Scientist: The starting design is a nanobody against the bacterial flagellar protein FliT.

The target sequence is: MHSTDNFTEQLKQLSDLDHIIKSELSASDINTEEITELVDKREQLLQRLLCTIDELPQLSQTEQWQQAIKETQNVVLLMQSKTTLIGQTLYKYRHGNKSVQQYKKFL

The nanobody sequence is: EVQLVESGGGVVQPGGSLRLSCAASGFTIQLSLLYWYRQAAGIERELIAYIVNDENTHYVDSVKGRFTISRDNSENTMYLQMNSLRAEDTGLYYCARINFFNVFRSLLRGEPDHWGQGTLVTVSS

Modelled complex:
Amino acid sequence: MHSTDNFTEQLKQLSDLDHIIKSELSASDINTEEITELVDKREQLLQRLLCTIDELPQLSQTEQWQQAIKETQNVVLLMQSKTTLIGQTLYKYRHGNKSVQQYKKFL
Amino acid sequence: EVQLVESGGGVVQPGGSLRLSCAASGFTIQLSLLYWYRQAAGIERELIAYIVNDENTHYVDSVKGRFTISRDNSENTMYLQMNSLRAEDTGLYYCARINFFNVFRSLLRGEPDHWGQGTLVTVSS
Repeated sequence: MHSTDNFTEQLKQLSDLDHIIKSELSASDINTEEITELVDKREQLLQRLLCTIDELPQLSQTEQWQQAIKETQNVVLLMQSKTTLIGQTLYKYRHGNKSVQQYKKFL
Repeated sequence: EVQLVESGGGVVQPGGSLRLSCAASGFTIQLSLLYWYRQAAGIERELIAYIVNDENTHYVDSVKGRFTISRDNSENTMYLQMNSLRAEDTGLYYCARINFFNVFRSLLRGEPDHWGQGTLVTVSS
């Protein structure tokens, strides 16, 4: 019922968000507005989790936190495989073509 | 304050080897996506390698098989082992990172959020 119970619940929410993000990134027609909203929610949740770790630093050593890091890494790998497409869409919307060129060097 | 400090650059003959280091402070490299870039004179910086974790590393074709990216979380340091160096590998080598806190937003932008100052590698006979 204390911050450690809340921490576990927030890690479950983070895992659920990461699962949804992975599902959206795997779609044949990626909805970049939906991805952006999910990323916004994810950053807010991480901010709360990091505040909790700041208060109880030993939580950063828990298996649940380490698993959350591994799940983040898995989403990063998927997102990078898709970033040429995502970057082109966001670049045209916001800023032009510069970010797309950097990712093309990986292809 | 987040800082990345490259070292290990120098002058080496073609076919030689160098090991670059990127010492990190103000953040934990385990919670970051880490990159090596290089810049030759008159050319834009090019990404050459990145590491997500010890099992997931990626390289551009021009360095694949010759360069190895790695990290040591206990020393908070990333490395680039460069073997079979060629004249075209000459340039300023930068490390860069994206923090896991904002990693997905930074990936959508397509640019790292922090850069080192660079270390010079010169491959010449």

How does it sit?

Colleague: Every structure and outcome here is computed rather than measured, so even plausible effects remain predictions. Numbering is sequential along each chain, not an antibody scheme.

The nanobody lies across FliT's helices. In CDR3, Phe100 rests on target Ile69, Thr72 and Gln73, and Phe101 on target Leu46, Gln47 and Leu50. Binder Val103, Phe104, Leu107 and Leu108 cover a largely hydrophobic surface including target Val39, Val76 and Met79, while binder Arg105 forms salt bridges with target Asp40 and Glu43. CDR1 and CDR2 follow the target helix from Ile69 to Gln80. This design is our initial reference.

Scientist: Binder Asn102, in CDR3, only grazes target Glu43. What does N102H do?

Colleague: The modelled interaction is about the same, so the reference stays. Histidine also just brushes Glu43, which may explain the indifference, although some contacts change elsewhere.

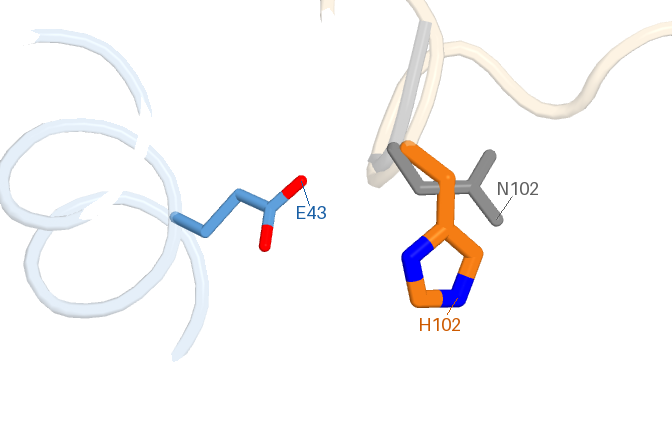
N102H beside target Glu43, with the old side chain gray, the new one orange and target residues blue. Each close-up shows one of several predicted models, with close polar atoms joined by dashes; some don't hold up in repeat predictions, and the text doesn't count them.

Scientist: In CDR1, Leu33 rests against target Val76. What about L33I?

Colleague: The calculation favors it, and this mutant becomes the reference. Isoleucine still meets Val76, but the pose shifts. Binder Gln30 gains target Ile69 and a backbone hydrogen bond with target Gln73, binder Leu31 moves to target Leu50, and binder Tyr35 loses its hydrogen bond to target Gln80. Branching nearer the backbone may seat the loop better.

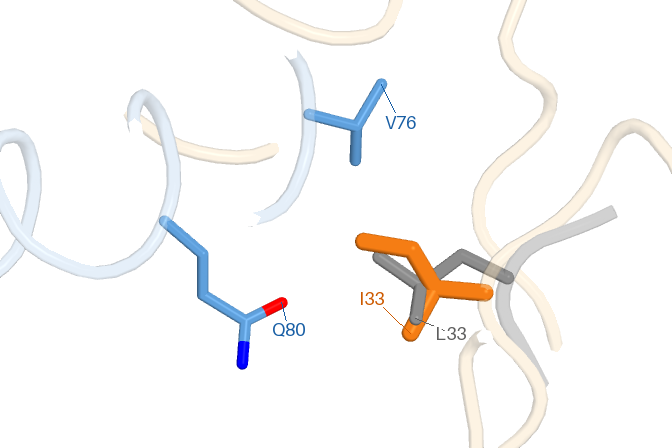
L33I with target Val76 and Gln80.

Scientist: CDR2's Val52 touches target Gln73 and Leu77, and binder Phe104 now lies among target Ile35, Thr36, Val39, Met79 and Thr83. How does V52I+F104L fare?

Colleague: The modelled interaction gets much weaker. In a shifted pose, Ile52 adds target Val76, but Leu104 keeps only Val39 and Met79. Leucine probably underfills the ring's pocket, though either swap could contribute.

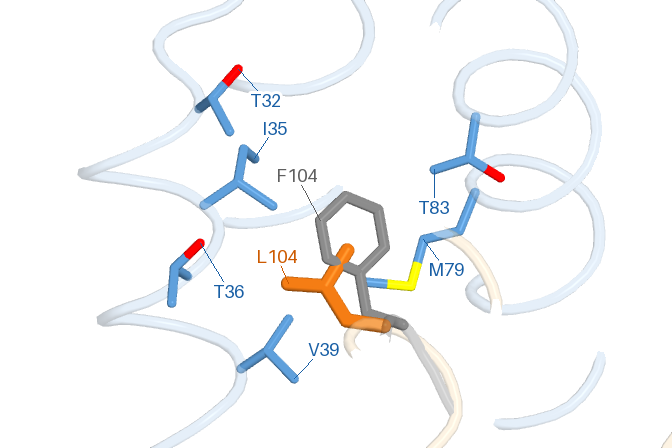
F104L among target Ile35, Thr36, Val39, Met79 and Thr83.

Scientist: And F104W+E111T? That changes the same phenylalanine along with CDR3's Glu111, which has no lasting target contact.

Colleague: The modelled interaction gets stronger, and both swaps enter the reference. Trp104 keeps the phenylalanine's partners, reaches target Leu25 and hydrogen-bonds to target Thr36. Thr111 stays off the target. The indole's larger surface and NH donor are the likelier cause, but this pair doesn't isolate them.

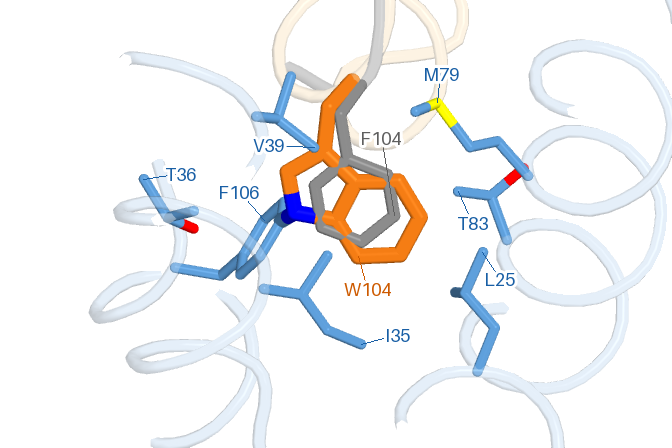
F104W with target Leu25, Ile35, Thr36, Val39, Met79 and Thr83.

Scientist: Binder Gln30 has target Ile69 and the backbone bond with Gln73, while binder Ile33 has target Val76. What happens with Q30I+I33F?

Colleague: It is disfavored by the calculation. Ile30 preserves those contacts, and Phe33 adds target Leu77 and Gln80, so the contacts don't explain the decline. Perhaps a ring fits awkwardly at 33.

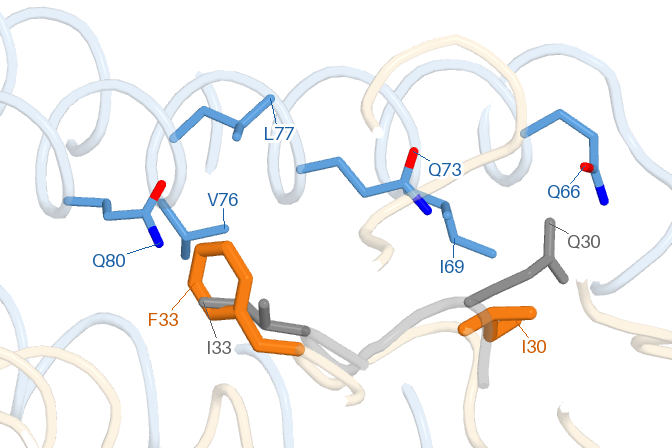
Q30I+I33F along target Ile69, Gln73, Val76, Leu77 and Gln80.

Scientist: His58, in CDR2, makes no stable contact with FliT. Does H58K matter?

Colleague: The calculation sees little difference, and the reference keeps histidine. Lysine finds no steady partner either, so its charge presumably goes unused.

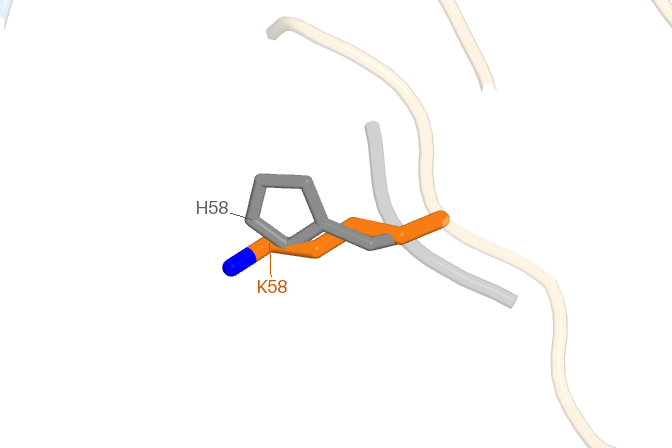
H58K, with no target residue near enough to draw.

Scientist: Take I33Y+E55L. Binder Ile33 sits on target Val76, and CDR2's Glu55 skims target Lys70.

Colleague: That mutant is heavily disfavored by the calculation. No reliable pose emerges, so I can't describe new contacts. Tyrosine might crowd position 33, and leucine removes a negative charge near a lysine, but both explanations are conjecture.

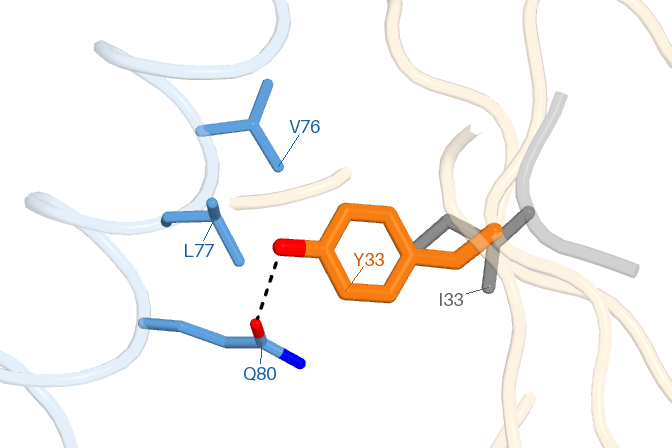
I33Y with target Val76, Leu77 and Gln80.

Scientist: In CDR3, Arg105 pairs with target Asp40, and Arg109 lightly touches target Leu107. What comes of R105V+R109F?

Colleague: A far weaker modelled interaction. Val105 loses the salt bridge and merely grazes target Thr36, while Phe109 leans on target Lys104. The backbone hydrogen bond from binder Val103 to target Glu43 also goes. The added packing probably can't replace polar anchoring at this acidic patch.

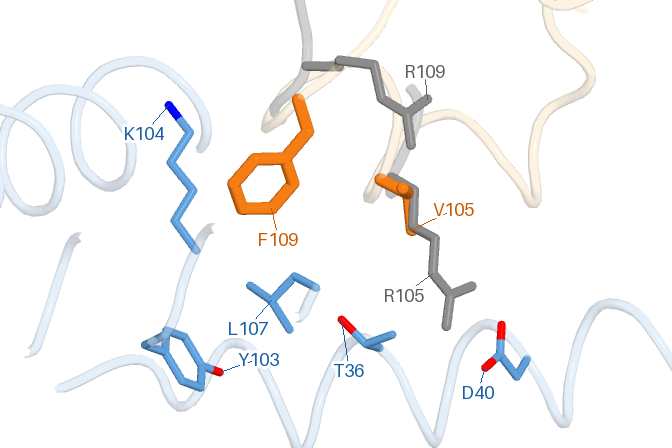
R105V+R109F with target Thr36, Asp40, Lys104 and Leu107.

Scientist: Binder Leu31 meets target Leu50, and binder Val52 meets target Gln73 and Leu77. How about L31Y+V52Y?

Colleague: The calculation strongly disfavors it. Both tyrosines keep those partners, and Tyr31 adds target Ile69 and Trp65, hydrogen-bonding to the latter. However, binder Gln30 loses its contacts, and binder Asn56 leaves target Leu77. The bulky rings seem to displace their neighbors.

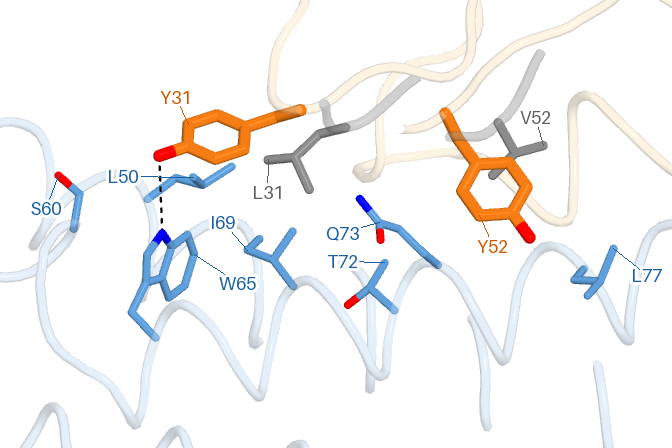
L31Y+V52Y with target Leu50, Trp65, Ile69, Gln73 and Leu77.

Scientist: Binder Phe100 covers target Thr72, Gln73 and Val76, and binder Phe101 covers target Leu46, Gln47 and Leu50. What does F100L+F101Y give?

Colleague: The modelled interaction weakens sharply. Leu100 loses Gln73, and Tyr101 abandons its patch for target Glu43. Binder Trp104 and Leu108 also come off target Thr83. A hydroxyl may suit the leucine-rich patch poorly, though the smaller residue at 100 could matter too.

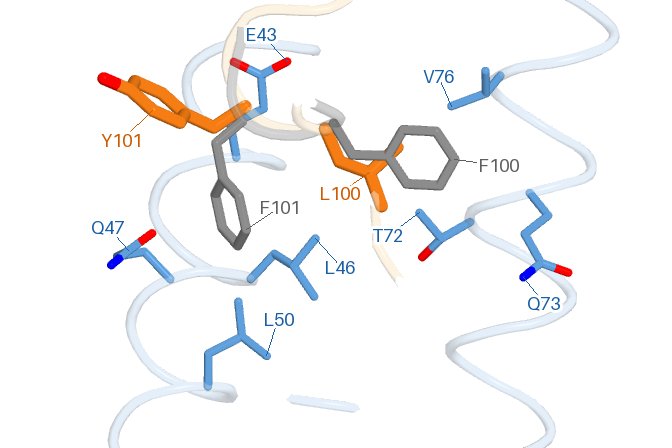
F100L+F101Y with target Glu43, Leu46, Leu50, Thr72, Gln73 and Val76.

Scientist: Consider Q30I+V103Y. Binder Gln30 contacts target Ile69 and Gln73. Binder Val103 nestles against target Val76 and Met79, its backbone bonded to Glu43.

Colleague: It is disfavored by a wide margin in the calculation. Ile30 keeps only Ile69. Tyr103 trades the valine's contacts, backbone bond included, for target Gln80. That suggests a space too small for tyrosine, although the swaps aren't separated.

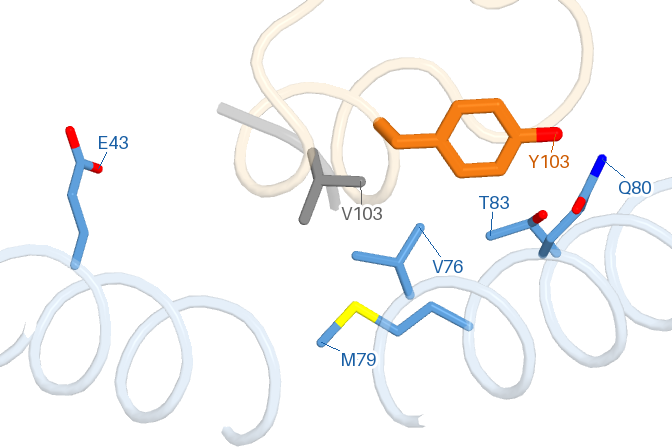
V103Y with target Glu43, Val76, Met79 and Gln80.

Scientist: What about V52I+W104L? Binder Val52 lies on target Gln73 and Leu77, and binder Trp104 spans the pocket between target Leu25 and Thr83.

Colleague: The modelled interaction gets much weaker. Ile52 keeps the same partners, but the pose moves and Leu104 settles against target Val39, Arg42, Val75 and Met79. The hydrogen bond to target Thr36 disappears, as does binder Val103's to target Glu43. Leucine again looks too small, though it again comes with V52I.

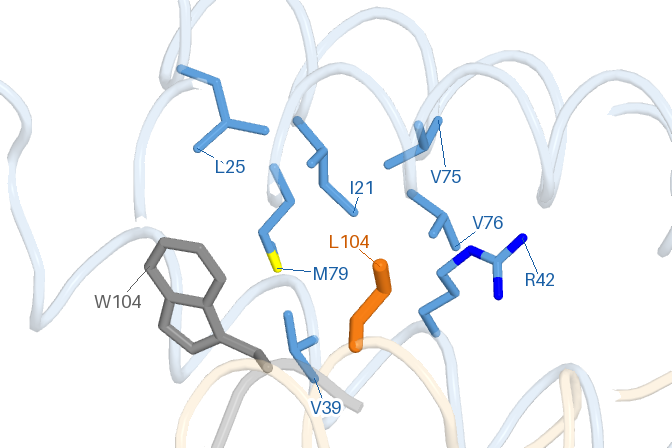
W104L with target Leu25, Val39, Arg42, Val75 and Met79.

Scientist: With binder Ile33 on target Val76 and binder Trp104 in that pocket, I33L+W104F restores the starting residues at both. What follows?

Colleague: The calculation disfavors it strongly. Leu33 leaves Val76 and hardly reaches target Gln80. Phe104 gains target Ile86 but loses Leu25, Thr36 and Thr83, and the backbone bonds from binder Gln30 and Val103 vanish. Together, isoleucine and tryptophan appear to help hold both loops in place.

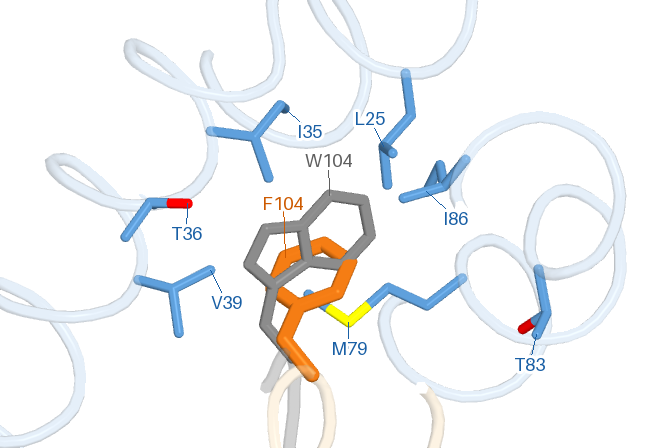
W104F with target Leu25, Ile35, Thr36, Val39, Met79 and Ile86.

Scientist: CDR2's Asn53 lies against target Gln73 and hydrogen-bonds to it. What is the effect of N53D?

Colleague: The modelled interaction gets weaker. Asp53 still touches Gln73, but the hydrogen bond is gone. Aspartate has a similar shape, with a charge and no side-chain donor, so the amide's donor is probably what counts.

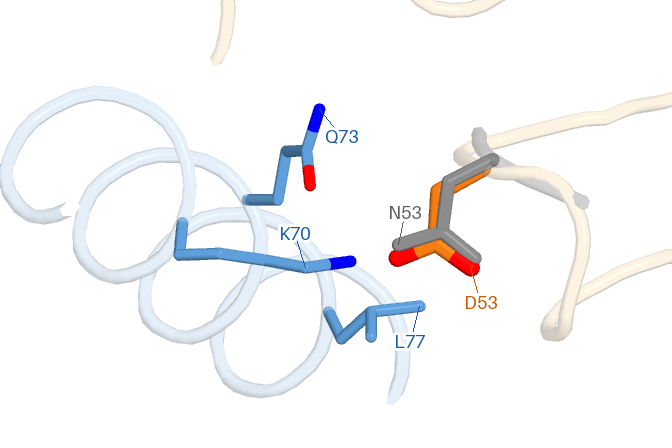
N53D with target Lys70, Gln73 and Leu77, the old binder overlaid on the new pose.

Scientist: Binder Trp104 occupies its pocket, and CDR3's Leu108 touches target Thr83 and Phe106. How does W104V+L108F do?

Colleague: It is greatly disfavored by the calculation. The pose shifts, and Val104 reaches only target Val39 and Met79. Phe108 meets target Met79, Gln80 and Thr83, while binder Tyr50 loses target Gln80 and binder Val103 loses target Glu43 and Val76. Extra bulk at 108 apparently can't make up for a poorly filled pocket.

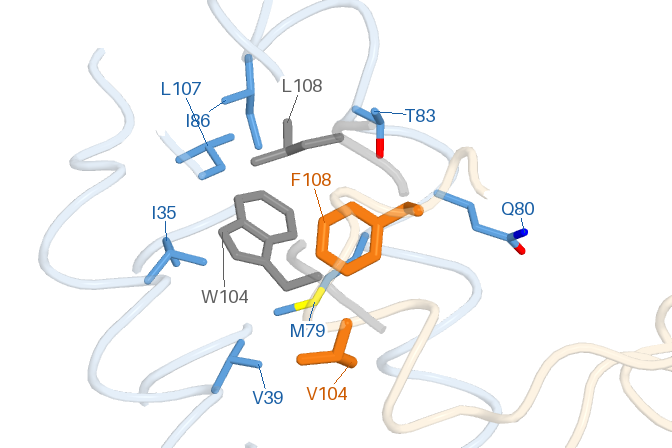
W104V+L108F with target Ile35, Val39, Met79, Gln80 and Thr83.

Scientist: And Y35F+L108N? CDR1's Tyr35 just brushes target Gln80, and binder Leu108 has target Thr83 and Phe106.

Colleague: Here the modelled interaction weakens. Phe35 has no steady target contact, Asn108 scarcely reaches Thr83, and the shifted pose lacks binder Val103's bond to target Glu43. Lost hydrophobic packing at 108 is a plausible cause, though the missing hydroxyl at 35 may contribute.

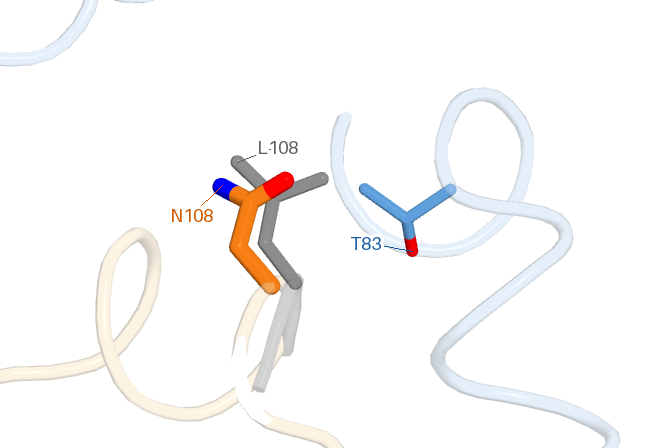
L108N beside target Thr83, the old binder overlaid on the new pose.

Scientist: Binder Asn102 now makes a backbone hydrogen bond to target Glu43, and binder Trp104 bonds to target Thr36 in the pocket. What does N102H+W104F do?

Colleague: The calculation disfavors it. His102 retains the backbone bond. Phe104 keeps most of the pocket and adds target Thr32, but lacks target Leu25 and the Thr36 hydrogen bond. Since N102H alone is neutral in the starting design, losing the indole is the likelier cause.

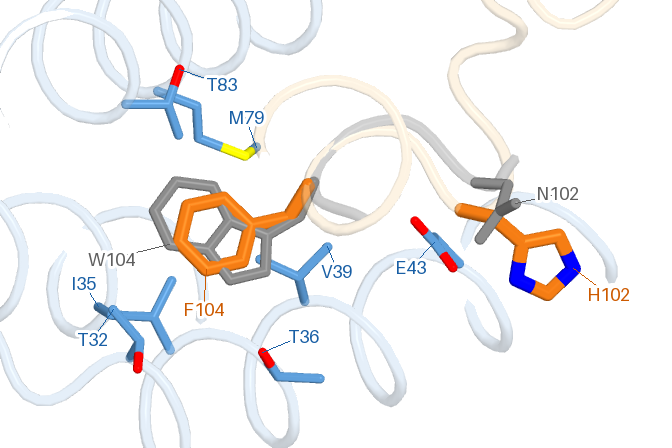
N102H+W104F with target Thr32, Thr36, Val39, Glu43 and Met79.

Scientist: What about Q30Y, where the binder's glutamine rests on target Ile69 and has the backbone bond with target Gln73?

Colleague: The modelled interaction is essentially unchanged, so the reference keeps glutamine. Tyrosine preserves both contacts, suggesting they don't require glutamine's amide.

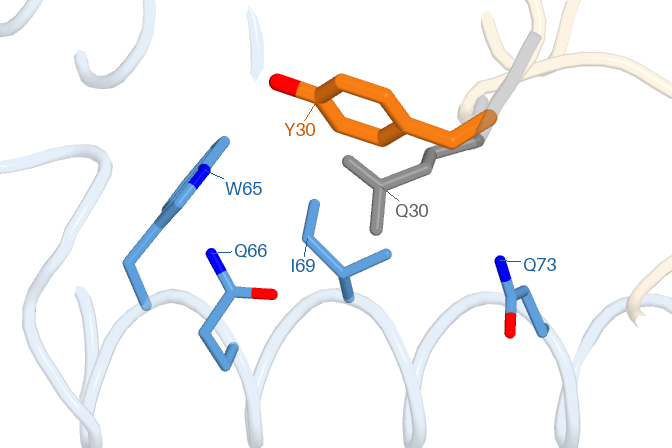
Q30Y with target Trp65, Gln66, Ile69 and Gln73.

Scientist: Neither Ser32 in CDR1 nor Asn99 in CDR3 touches the target consistently. How does S32A+N99S fare?

Colleague: It is favored by the calculation and becomes the reference. Ala32 and Ser99 make no steady target contact either, so direct contacts don't explain it. The smaller side chains might help the loops settle, but neither swap can be credited alone.

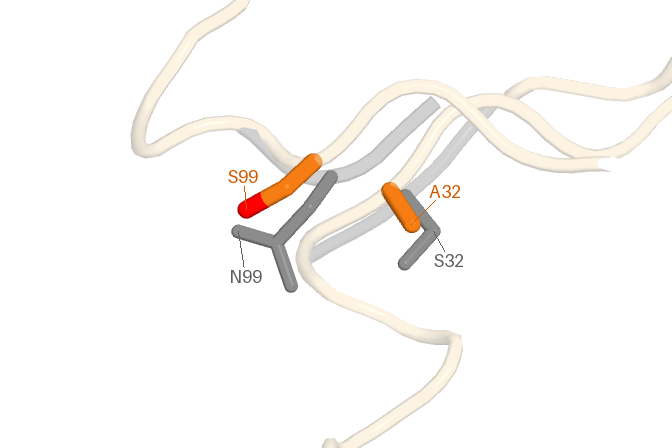
S32A+N99S, with no target residue near enough to draw.

Scientist: Which design comes out best overall?

Colleague: The one carrying S32A+L33I+N99S+F104W+E111T. Its modelled interaction is far stronger than the starting design's, and its interface is confidently predicted. Binder Trp104 now also hydrogen-bonds to the backbone of target Thr32, binder Tyr50 hydrogen-bonds to target Gln80, and binder Glu55 forms a salt bridge with target Lys70.

Its sequence is: EVQLVESGGGVVQPGGSLRLSCAASGFTIQLAILYWYRQAAGIERELIAYIVNDENTHYVDSVKGRFTISRDNSENTMYLQMNSLRAEDTGLYYCARISFFNVWRSLLRGTPDHWGQGTLVTVSS

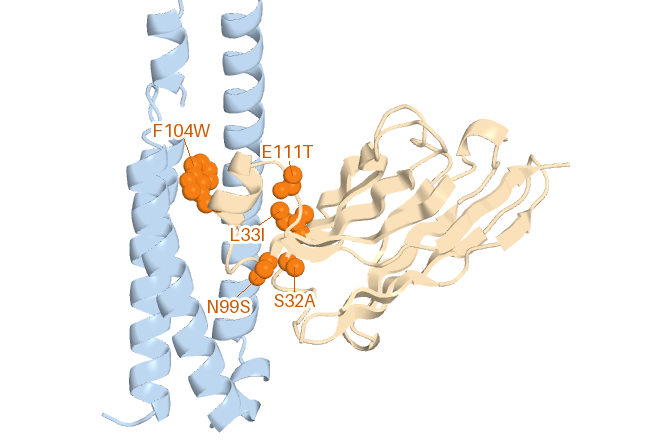
The whole final complex, with the target pale blue, the binder pale orange and side chains that differ from the start as orange spheres.

Scientist: So what does FliT want from a binder?

Colleague: The predictions favor a hydrophobic CDR3 with well-placed polar anchors. Central is tryptophan at binder position 104, filling the pocket lined by target Leu25, Ile35, Val39 and Met79 while hydrogen-bonding at its threonines. Around it, the favored binder keeps phenylalanines at 100 and 101, a compact valine at 103, and leucines at 107 and 108. Its Arg105 meets target Asp40, and the loop's backbone meets target Glu43.

Against the target helix bearing Gln73 and Val76, the predictions favor isoleucine at binder position 33 and an amide donor at 53, with valine retained at 52. Binder positions 30, 58 and 102 tolerate some change.

They disfavor aspartate at 53 and mutants that shrink 104, remove the charge at 105, make 108 polar, or put rings at 31, 33, 52 or 103. Most of those warnings come from paired swaps, so the blame on any one position is tentative. In these predictions, added bulk tends to pay only where it fills available space and leaves neighboring contacts intact.